# Tuning a Minibinder Against a UspA Family Protein

The surface covered by this binder lay along an exposed strand of the target, a nucleotide-binding protein of the UspA family. The strand offered backbone hydrogen bonds, with nonpolar side chains beside it and arginines around the margins.

Target sequence: MYSDVLMPTDGSRSANGALRHVIEIASQWDATLHVLYVVDTRLARSGPLLETLRDEGRRAVRDVEVAGTQAGLTVVTEVTEGTPHEVILDYASGHGVDMIVMGTHGRTGLDRVVIGSVAERVVRQSPVPVLTVRFREP

Starting binder, 65 residues: HPIRYRLDIWIDDDGFLIANLTSDQVPQELTFVLPPDKADPELAIEDVRLVIRPEDELDVFIYPN

In silico complex, binder last:
Amino acid sequence: MYSDVLMPTDGSRSANGALRHVIEIASQWDATLHVLYVVDTRLARSGPLLETLRDEGRRAVRDVEVAGTQAGLTVVTEVTEGTPHEVILDYASGHGVDMIVMGTHGRTGLDRVVIGSVAERVVRQSPVPVLTVRFREP
Amino acid sequence: HPIRYRLDIWIDDDGFLIANLTSDQVPQELTFVLPPDKADPELAIEDVRLVIRPEDELDVFIYPN
Repeated sequence: MYSDVLMPTDGSRSANGALRHVIEIASQWDATLHVLYVVDTRLARSGPLLETLRDEGRRAVRDVEVAGTQAGLTVVTEVTEGTPHEVILDYASGHGVDMIVMGTHGRTGLDRVVIGSVAERVVRQSPVPVLTVRFREP
Repeated sequence: HPIRYRLDIWIDDDGFLIANLTSDQVPQELTFVLPPDKADPELAIEDVRLVIRPEDELDVFIYPN
């Protein structure tokens, strides 16, 4: 029943760890996959570092787009600057996103979800279901 | 080959429903979080069925708060 699935990424292994799973979910429902890279303006506000992060963002979303398109999905990519959890939540609201999927290396506790500061804020503020994907390690 | 998942469902201190999905057959642990106004175990099970294959099996465990 999902039509629009959002996968936020910062290009990290943990953020991209959900990619295969997201492609499988989106393919199962013929959903549009939205790939969003947030350039965190708390880390870089101007100059060469900001341009480097923008370039990394464009490459990261293109890599996901190639993978998703090869799997037969409609993929929408975006690179946006701002505070990560705010950008993610605004995107979800503005594009009618039905589910947010985030990769994480944190752990799920019995009384709370503790997965990282951005993911935790998204989970607690999202109006739609948030699926976190964690790969278990020994 | 069908995957057999364990689904543990509980409600946290803030009223969010947590649905944790694990299996011995795959390395991923998936966690669904439903906001308090949608914190219904049947809704959580429905969401889980949407993200696994139709042939996959679920063992559902619902915990009182």

In the starting model, the binder's third strand paired with the target's strand through binder residues E29, T31 and V33, while the intervening L30 and F32 rested against target L131. Each variant was made from the current lead, the best design up to that point, and compared with it. All structures and binding changes were computed predictions, and none was measured.

## 1. T31Y

Owing to T31Y, the predicted complex weakened greatly. Binder T31 had paired its backbone with target T132 in the middle of the third strand, but with tyrosine there, the binder could not be placed reliably. The large ring may have lacked room between the proteins. The starting design remained the current lead.

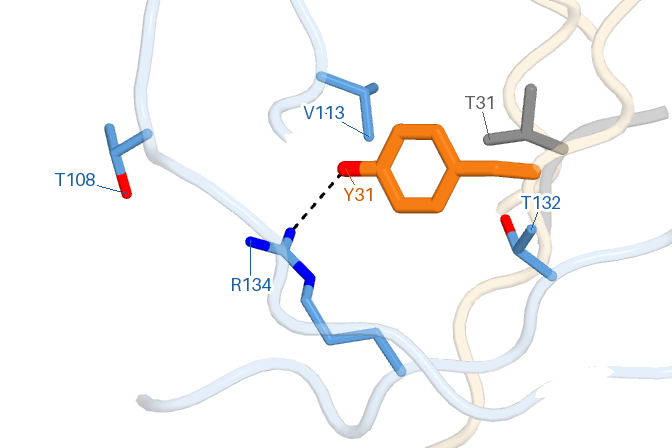
Binder substitution T31Y is shown with the old side chain gray, the new one orange, and target T108, V113, T132 and R134 blue. Only one of the repeated predictions is pictured each time, with dashes for its possible hydrogen bonds; a bond that most other predictions lack is treated as absent in the text.

## 2. S23A

When the binder underwent S23A, its complex was predicted to form far less readily. The backbone of binder loop residue S23 had hydrogen-bonded to target R136, and the variant gave no dependable bound structure. Alanine has the same backbone groups, so that contact did not explain the loss; perhaps the serine hydroxyl helped shape the loop.

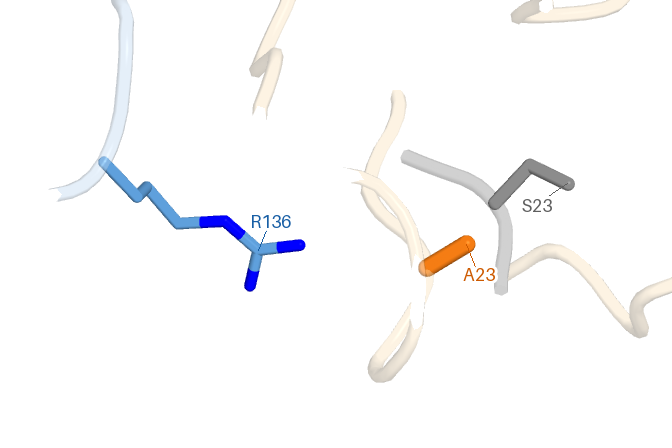
Binder substitution S23A is shown beside target R136.

## 3. S23K

The S23K variant was expected to be far less able to bind the target. Again no reliable complex emerged in which to follow the bond to target R136. Since small and long replacements had both fared badly, a need for serine itself seemed likelier than simple crowding. S23 stayed.

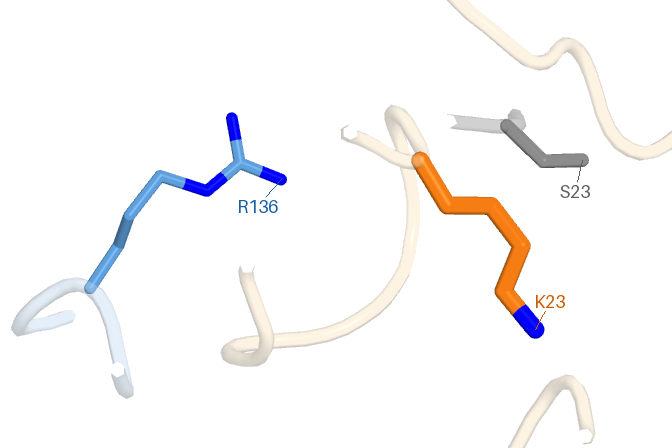
Binder substitution S23K is drawn with target R136.

## 4. D24E

For the D24E variant, the predicted strength of binding persisted at about the same level. Neither acid made steady contact with the target from this binder loop, so an extra methylene group plausibly mattered little. Binder F32 gained a contact with target M99 without evident benefit, and the substitution was not kept.

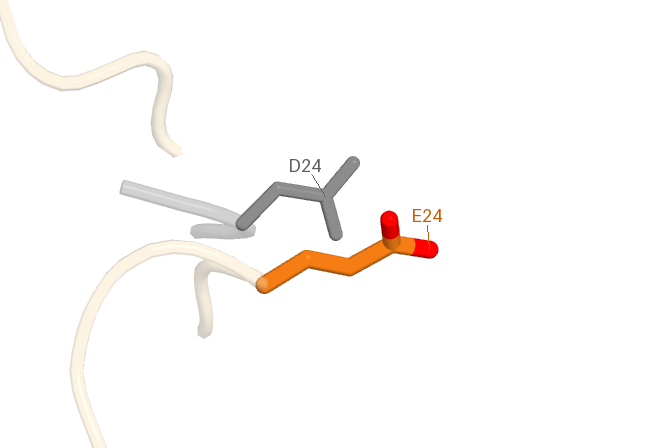
Binder substitution D24E is shown with no target residue near enough to draw.

## 5. L30S and I52L

Swapping in L30S and I52L gave a weaker predicted binder. On the third strand, binder L30 had nestled against target H21, L131 and V133, whereas serine only hydrogen-bonded to H21. Binder loop residue I52 had grazed target Q28, and leucine found no steady partner. Lost nonpolar packing at position 30 was the likelier cause, although the substitutions were not separated. Neither was kept.

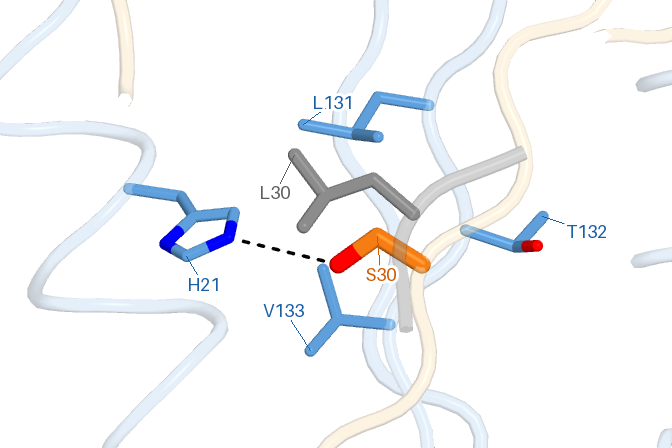
Binder substitution L30S is shown among target H21, L131, T132 and V133.

## 6. T31H

With T31H applied, modelled binding was sharply reduced. Where binder T31 had paired with target T132, histidine yielded no trustworthy arrangement. Like tyrosine, it replaced a compact, strand-favoring side chain with a ring, which again suggested limited room. The starting design still led.

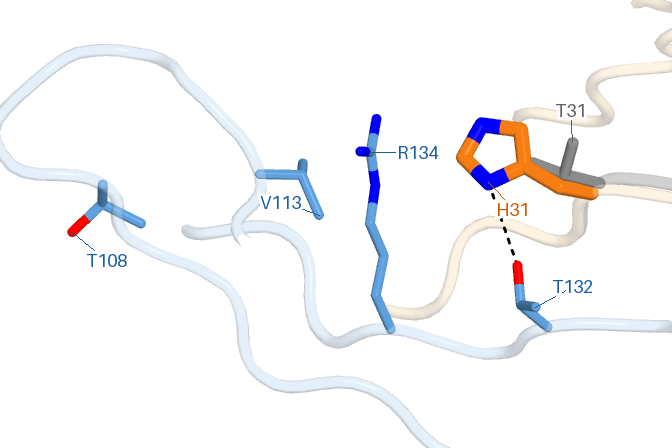
Binder substitution T31H is shown near target T108, V113, T132 and R134.

## 7. V26D and Q28E

Owing to V26D and Q28E together, the predicted complex strengthened greatly. Binder Q28, on the third strand, had lain against target F135; glutamate instead formed a salt bridge with target R20 and a hydrogen bond with target H21. Binder loop position 26 kept its backbone bond to target R136. Elsewhere, binder P35 reached target V128, and binder L50 exchanged target M1 for target Q28.

Added negative charge probably suited this arginine-bearing region, but the gain could not be divided between the substitutions. Both entered the current lead.

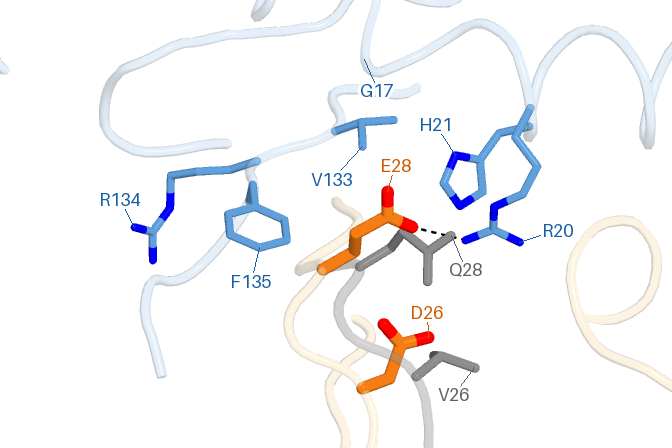
Binder substitutions Q28E and V26D are shown with target residues including R20, H21, R134 and F135.

## 8. F32T

Once the binder carried F32T, its complex was expected to form much less readily. Binder F32, on the third strand, had pressed against target L131, but threonine only brushed target V130 and L131. The small polar side chain probably left this hydrophobic patch poorly covered. A new hydrogen bond from binder E29 to target T108 did not compensate, and F32 stayed.

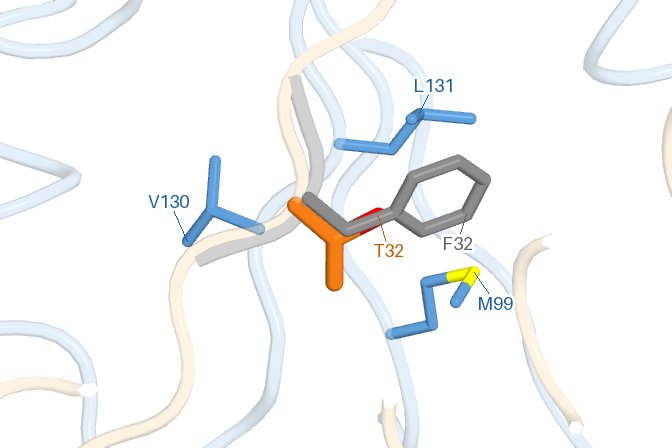
Binder substitution F32T is shown facing target M99, V130 and L131.

## 9. T31I

The T31I variant was predicted to leave the binder less able to bind. Isoleucine preserved the strand pairing with target T132 and added backbone hydrogen bonding there, but leaned on target V113 where threonine had met target T108. The penalty was milder than for the rings, suggesting that a branched shape supplied part of what threonine offered and its hydroxyl or smaller size the rest. T31 was retained.

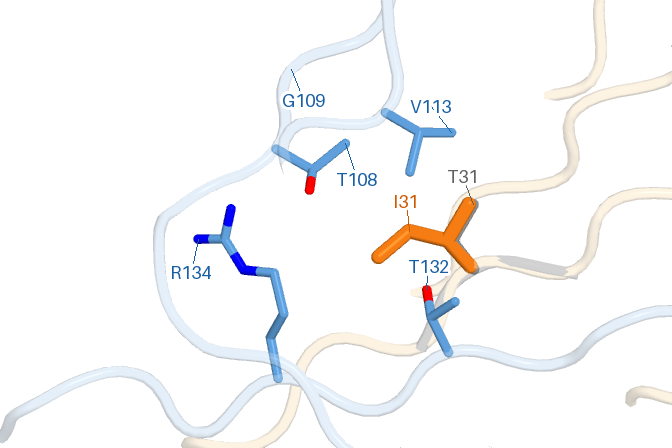
Binder substitution T31I is drawn with target T108, G109, V113, T132 and R134.

## 10. F16D

For the F16D variant, computed binding strength shrank severely. Binder F16, on the second strand, had rested on target R124, and with aspartate the complex could not be modelled with confidence. An acid near arginine might seem attractive, but this one removed a broad ring and may have concentrated too much charge near binder D12 and D14. It was discarded.

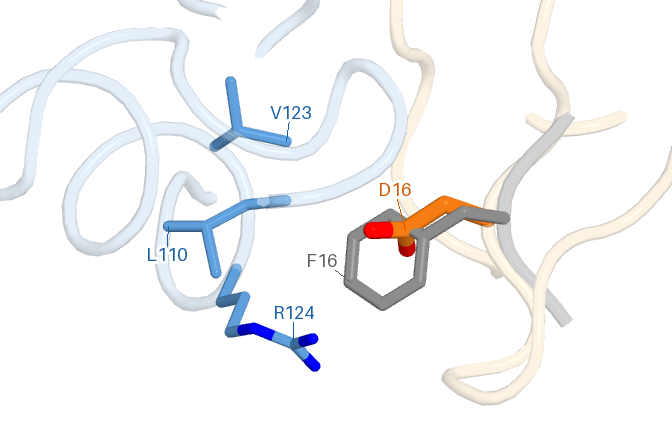
Binder substitution F16D is shown near target L110, V123 and R124.

## 11. F32D

Swapping in F32D produced a far weaker binder in the prediction. Binder F32 had covered target L131, whereas the variant had no reliable placement. Burying a carboxylate against nonpolar surface is costly, and this result, alongside F32T, pointed to a need for hydrophobic bulk. The current lead was unchanged.

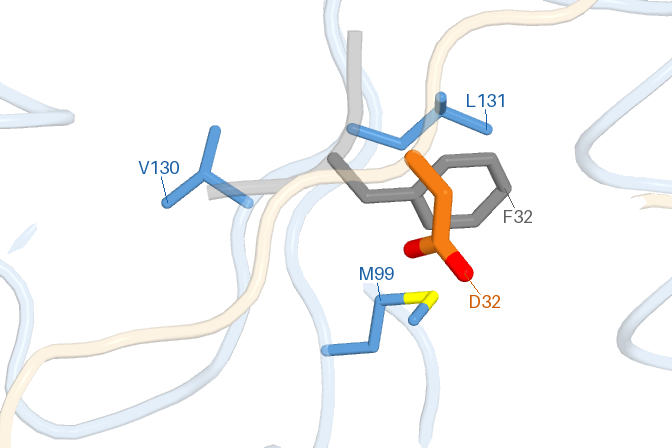
The F32D variant is laid onto the earlier design's pose beside target M99, V130 and L131.

## 12. E28Y

With E28Y applied, predicted binding was reduced. Tyrosine lay against target H21, V133 and F135 but gave up the salt bridge to target R20 and the hydrogen bond to H21. Binder L30, P35 and D47 also lost some packing, although the backbone of binder L50 gained a bond to target W29. Charge pairing apparently served this site better than aromatic surface, and E28 stayed.

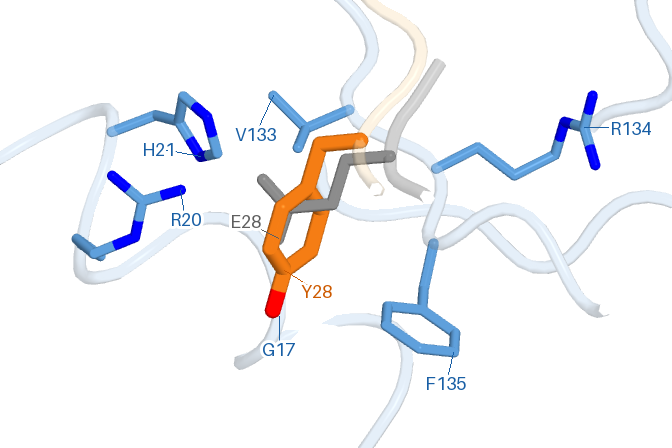
Binder substitution E28Y is shown with target residues including R20, H21, V133 and F135.

## 13. F16H

Owing to F16H, the modelled complex strengthened. Histidine lay on target R124, as phenylalanine had, and added a hydrogen bond to the backbone of target V123, while binder D12 lost its salt bridge to R124. Unlike aspartate, histidine offered a polar group without sacrificing the ring, which may explain its advantage in this setting. F16H joined the current lead.

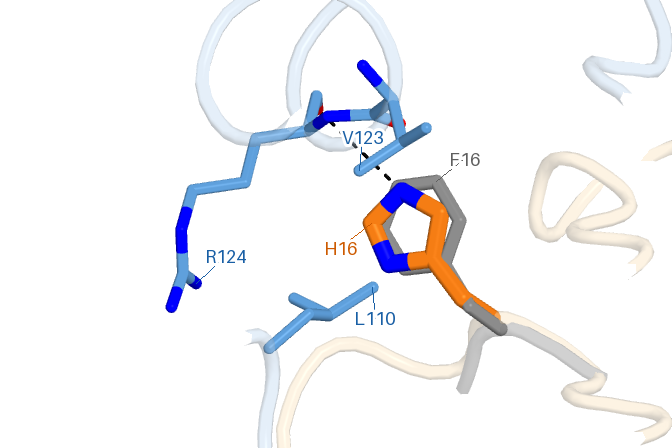
Binder substitution F16H is drawn with target L110, V123 and R124.

## 14. I18T

When the binder underwent I18T, its complex was predicted to form less readily. Binder I18, on the second strand, had touched target L110, but threonine made no lasting contact, and binder F32 also parted from target M99. The shorter, more polar side chain was presumably a poorer partner for leucine. I18 was kept.

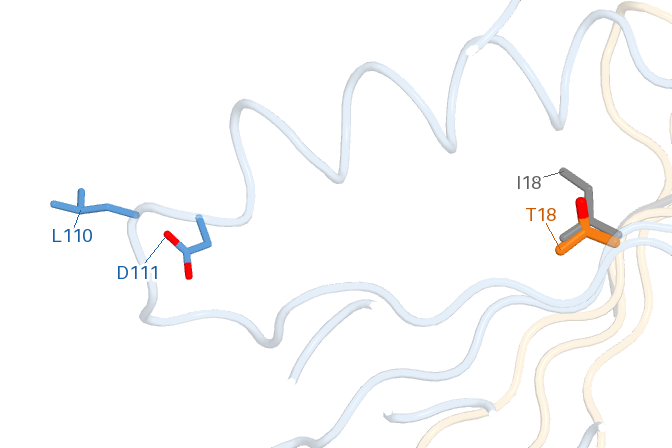
Binder substitution I18T is shown beside target L110 and D111.

## 15. T31K and P35I

The variant combining T31K and P35I was expected to be much less able to bind. Binder T31 had paired with target T132, and binder loop residue P35 had fitted against target P127, V128 and P129. No credible complex was obtained. Earlier results cast suspicion on position 31, but losing the rigid proline could also have contributed. Both substitutions were dropped.

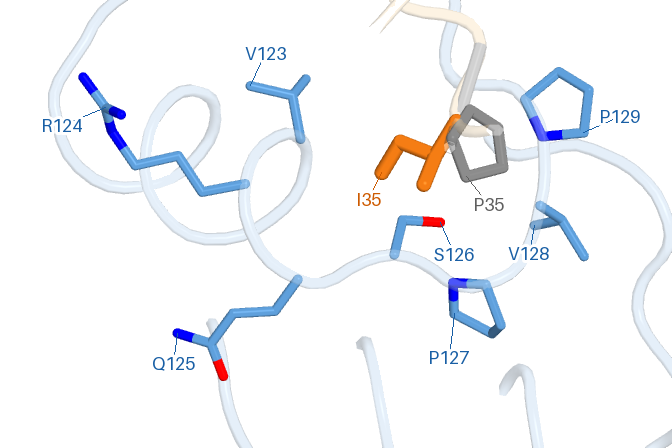
Binder substitution P35I is shown near target P127, V128 and P129, with the variant laid onto the earlier design's pose.

## 16. D47Y

For the D47Y variant, the predicted strength of binding grew. Binder D47, on the helix, had hydrogen-bonded to target Y2. Tyrosine maintained such a bond and spread its ring against target Y2, W29, M99 and P129, probably helping by filling a largely nonpolar site.

Elsewhere, binder D12 regained its salt bridge with target R124, binder K38 met target P129, and the backbone of binder L50 bonded to target Q28, while binder I18 left target L110. D47Y was carried into the current lead.

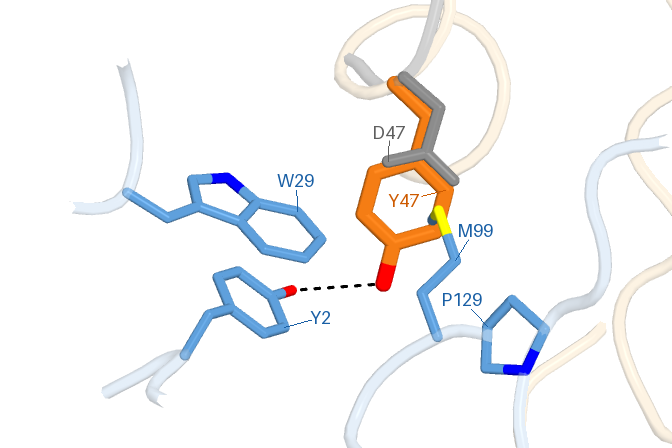
Binder substitution D47Y is shown among target Y2, W29, M99 and P129.

## 17. S23D and V51D

Swapping in S23D and V51D left a much weaker predicted binder. Binder D23 had no steady target contact, and the neighboring stretch loosened: binder D26 and E29 lost contacts with target R136, and binder P27 left target F135, which binder E28 now touched. On the binder helix, position 51 traded packing against target I25 for packing and hydrogen bonding with target H21. A disturbed loop, lost hydrophobic contact or both could have been responsible. Neither substitution was kept.

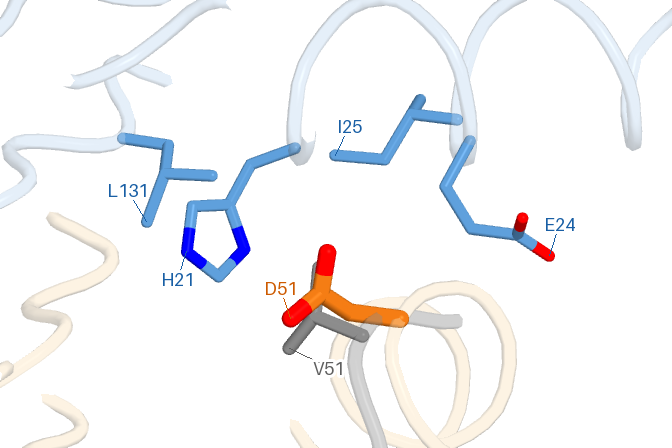
Binder substitution V51D is shown with target H21, E24, I25 and L131.

## 18. E29R

With E29R applied, computed binding was roughly maintained. Arginine preserved the strand pairing with target R134 and the packing against target R134 and R136, but forfeited the salt bridge to R134 and brought like charge near R136. Binder D12 lost its salt bridge, binder S23 and D26 lost their backbone bonds to R136, and binder E28 gained contact with target F135.

The contacts did not readily explain such tolerance, though backbone pairing may have mattered more here than charge. The current lead kept E29.

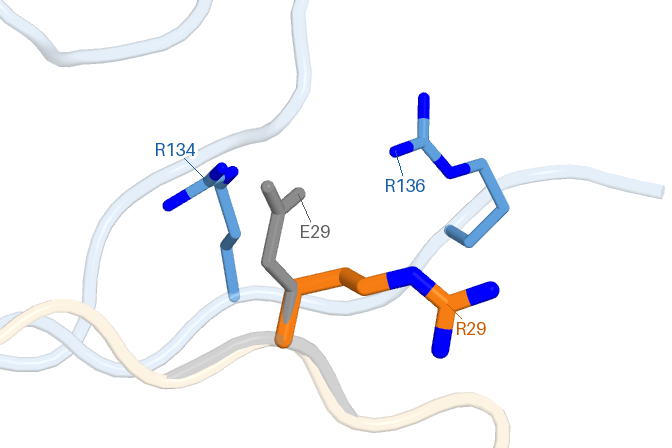
Binder substitution E29R is shown alongside target R134 and R136.

## 19. H16F and V33I

After H16F and V33I, the predicted complex stayed about as strong as before. Binder H16 had only skimmed target V123 and R124 in the current lead, and phenylalanine restored packing on R124. Binder I33, like valine, touched target V123 and paired with target V130, while binder E29 lost packing on target R134. Histidine's earlier advantage may have faded with its hydrogen bond, or the substitutions may have offset each other. Neither was adopted.

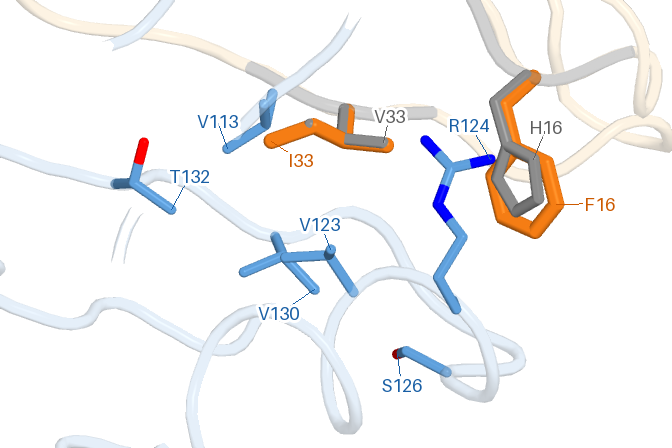
Binder substitutions V33I and H16F are shown with target residues including V123, R124 and V130.

## The final design and the target's preferences

The best design overall was variant 16, which carried V26D, Q28E, F16H and D47Y. It was predicted to bind far better than the starting design, and its interface was modelled with confidence.

Final sequence: HPIRYRLDIWIDDDGHLIANLTSDQDPEELTFVLPPDKADPELAIEYVRLVIRPEDELDVFIYPN

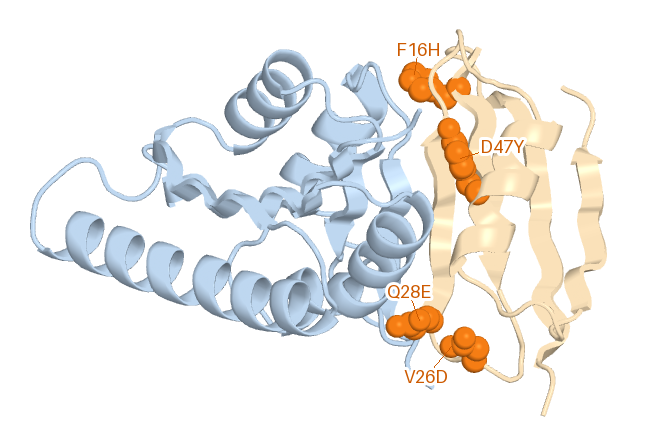
The whole final complex is shown with the target pale blue, the binder pale orange, and side chains that differ from the start as orange spheres.

The predictions favored a binder strand paired with target V130, T132 and R134, with threonine at binder position 31 and substantial hydrophobic side chains at 30 and 32 covering target L131. Around that core, they favored glutamate at binder position 28 facing target R20 and H21, and tyrosine at binder position 47 against target Y2, W29, M99 and P129. They also favored a ring at binder position 16 near target R124, serine at binder position 23, and isoleucine over threonine at 18. Support for binder D26, P35 and V51 was less direct, since each was changed only alongside another residue.

The changes to avoid in the binder, according to the predictions, were rings at position 31, small polar or charged residues over the hydrophobic patch, and replacement of S23. Negative charge was not favored everywhere near the target's arginines: it suited binder position 28, appeared dispensable at 29, and was strongly disfavored at 16.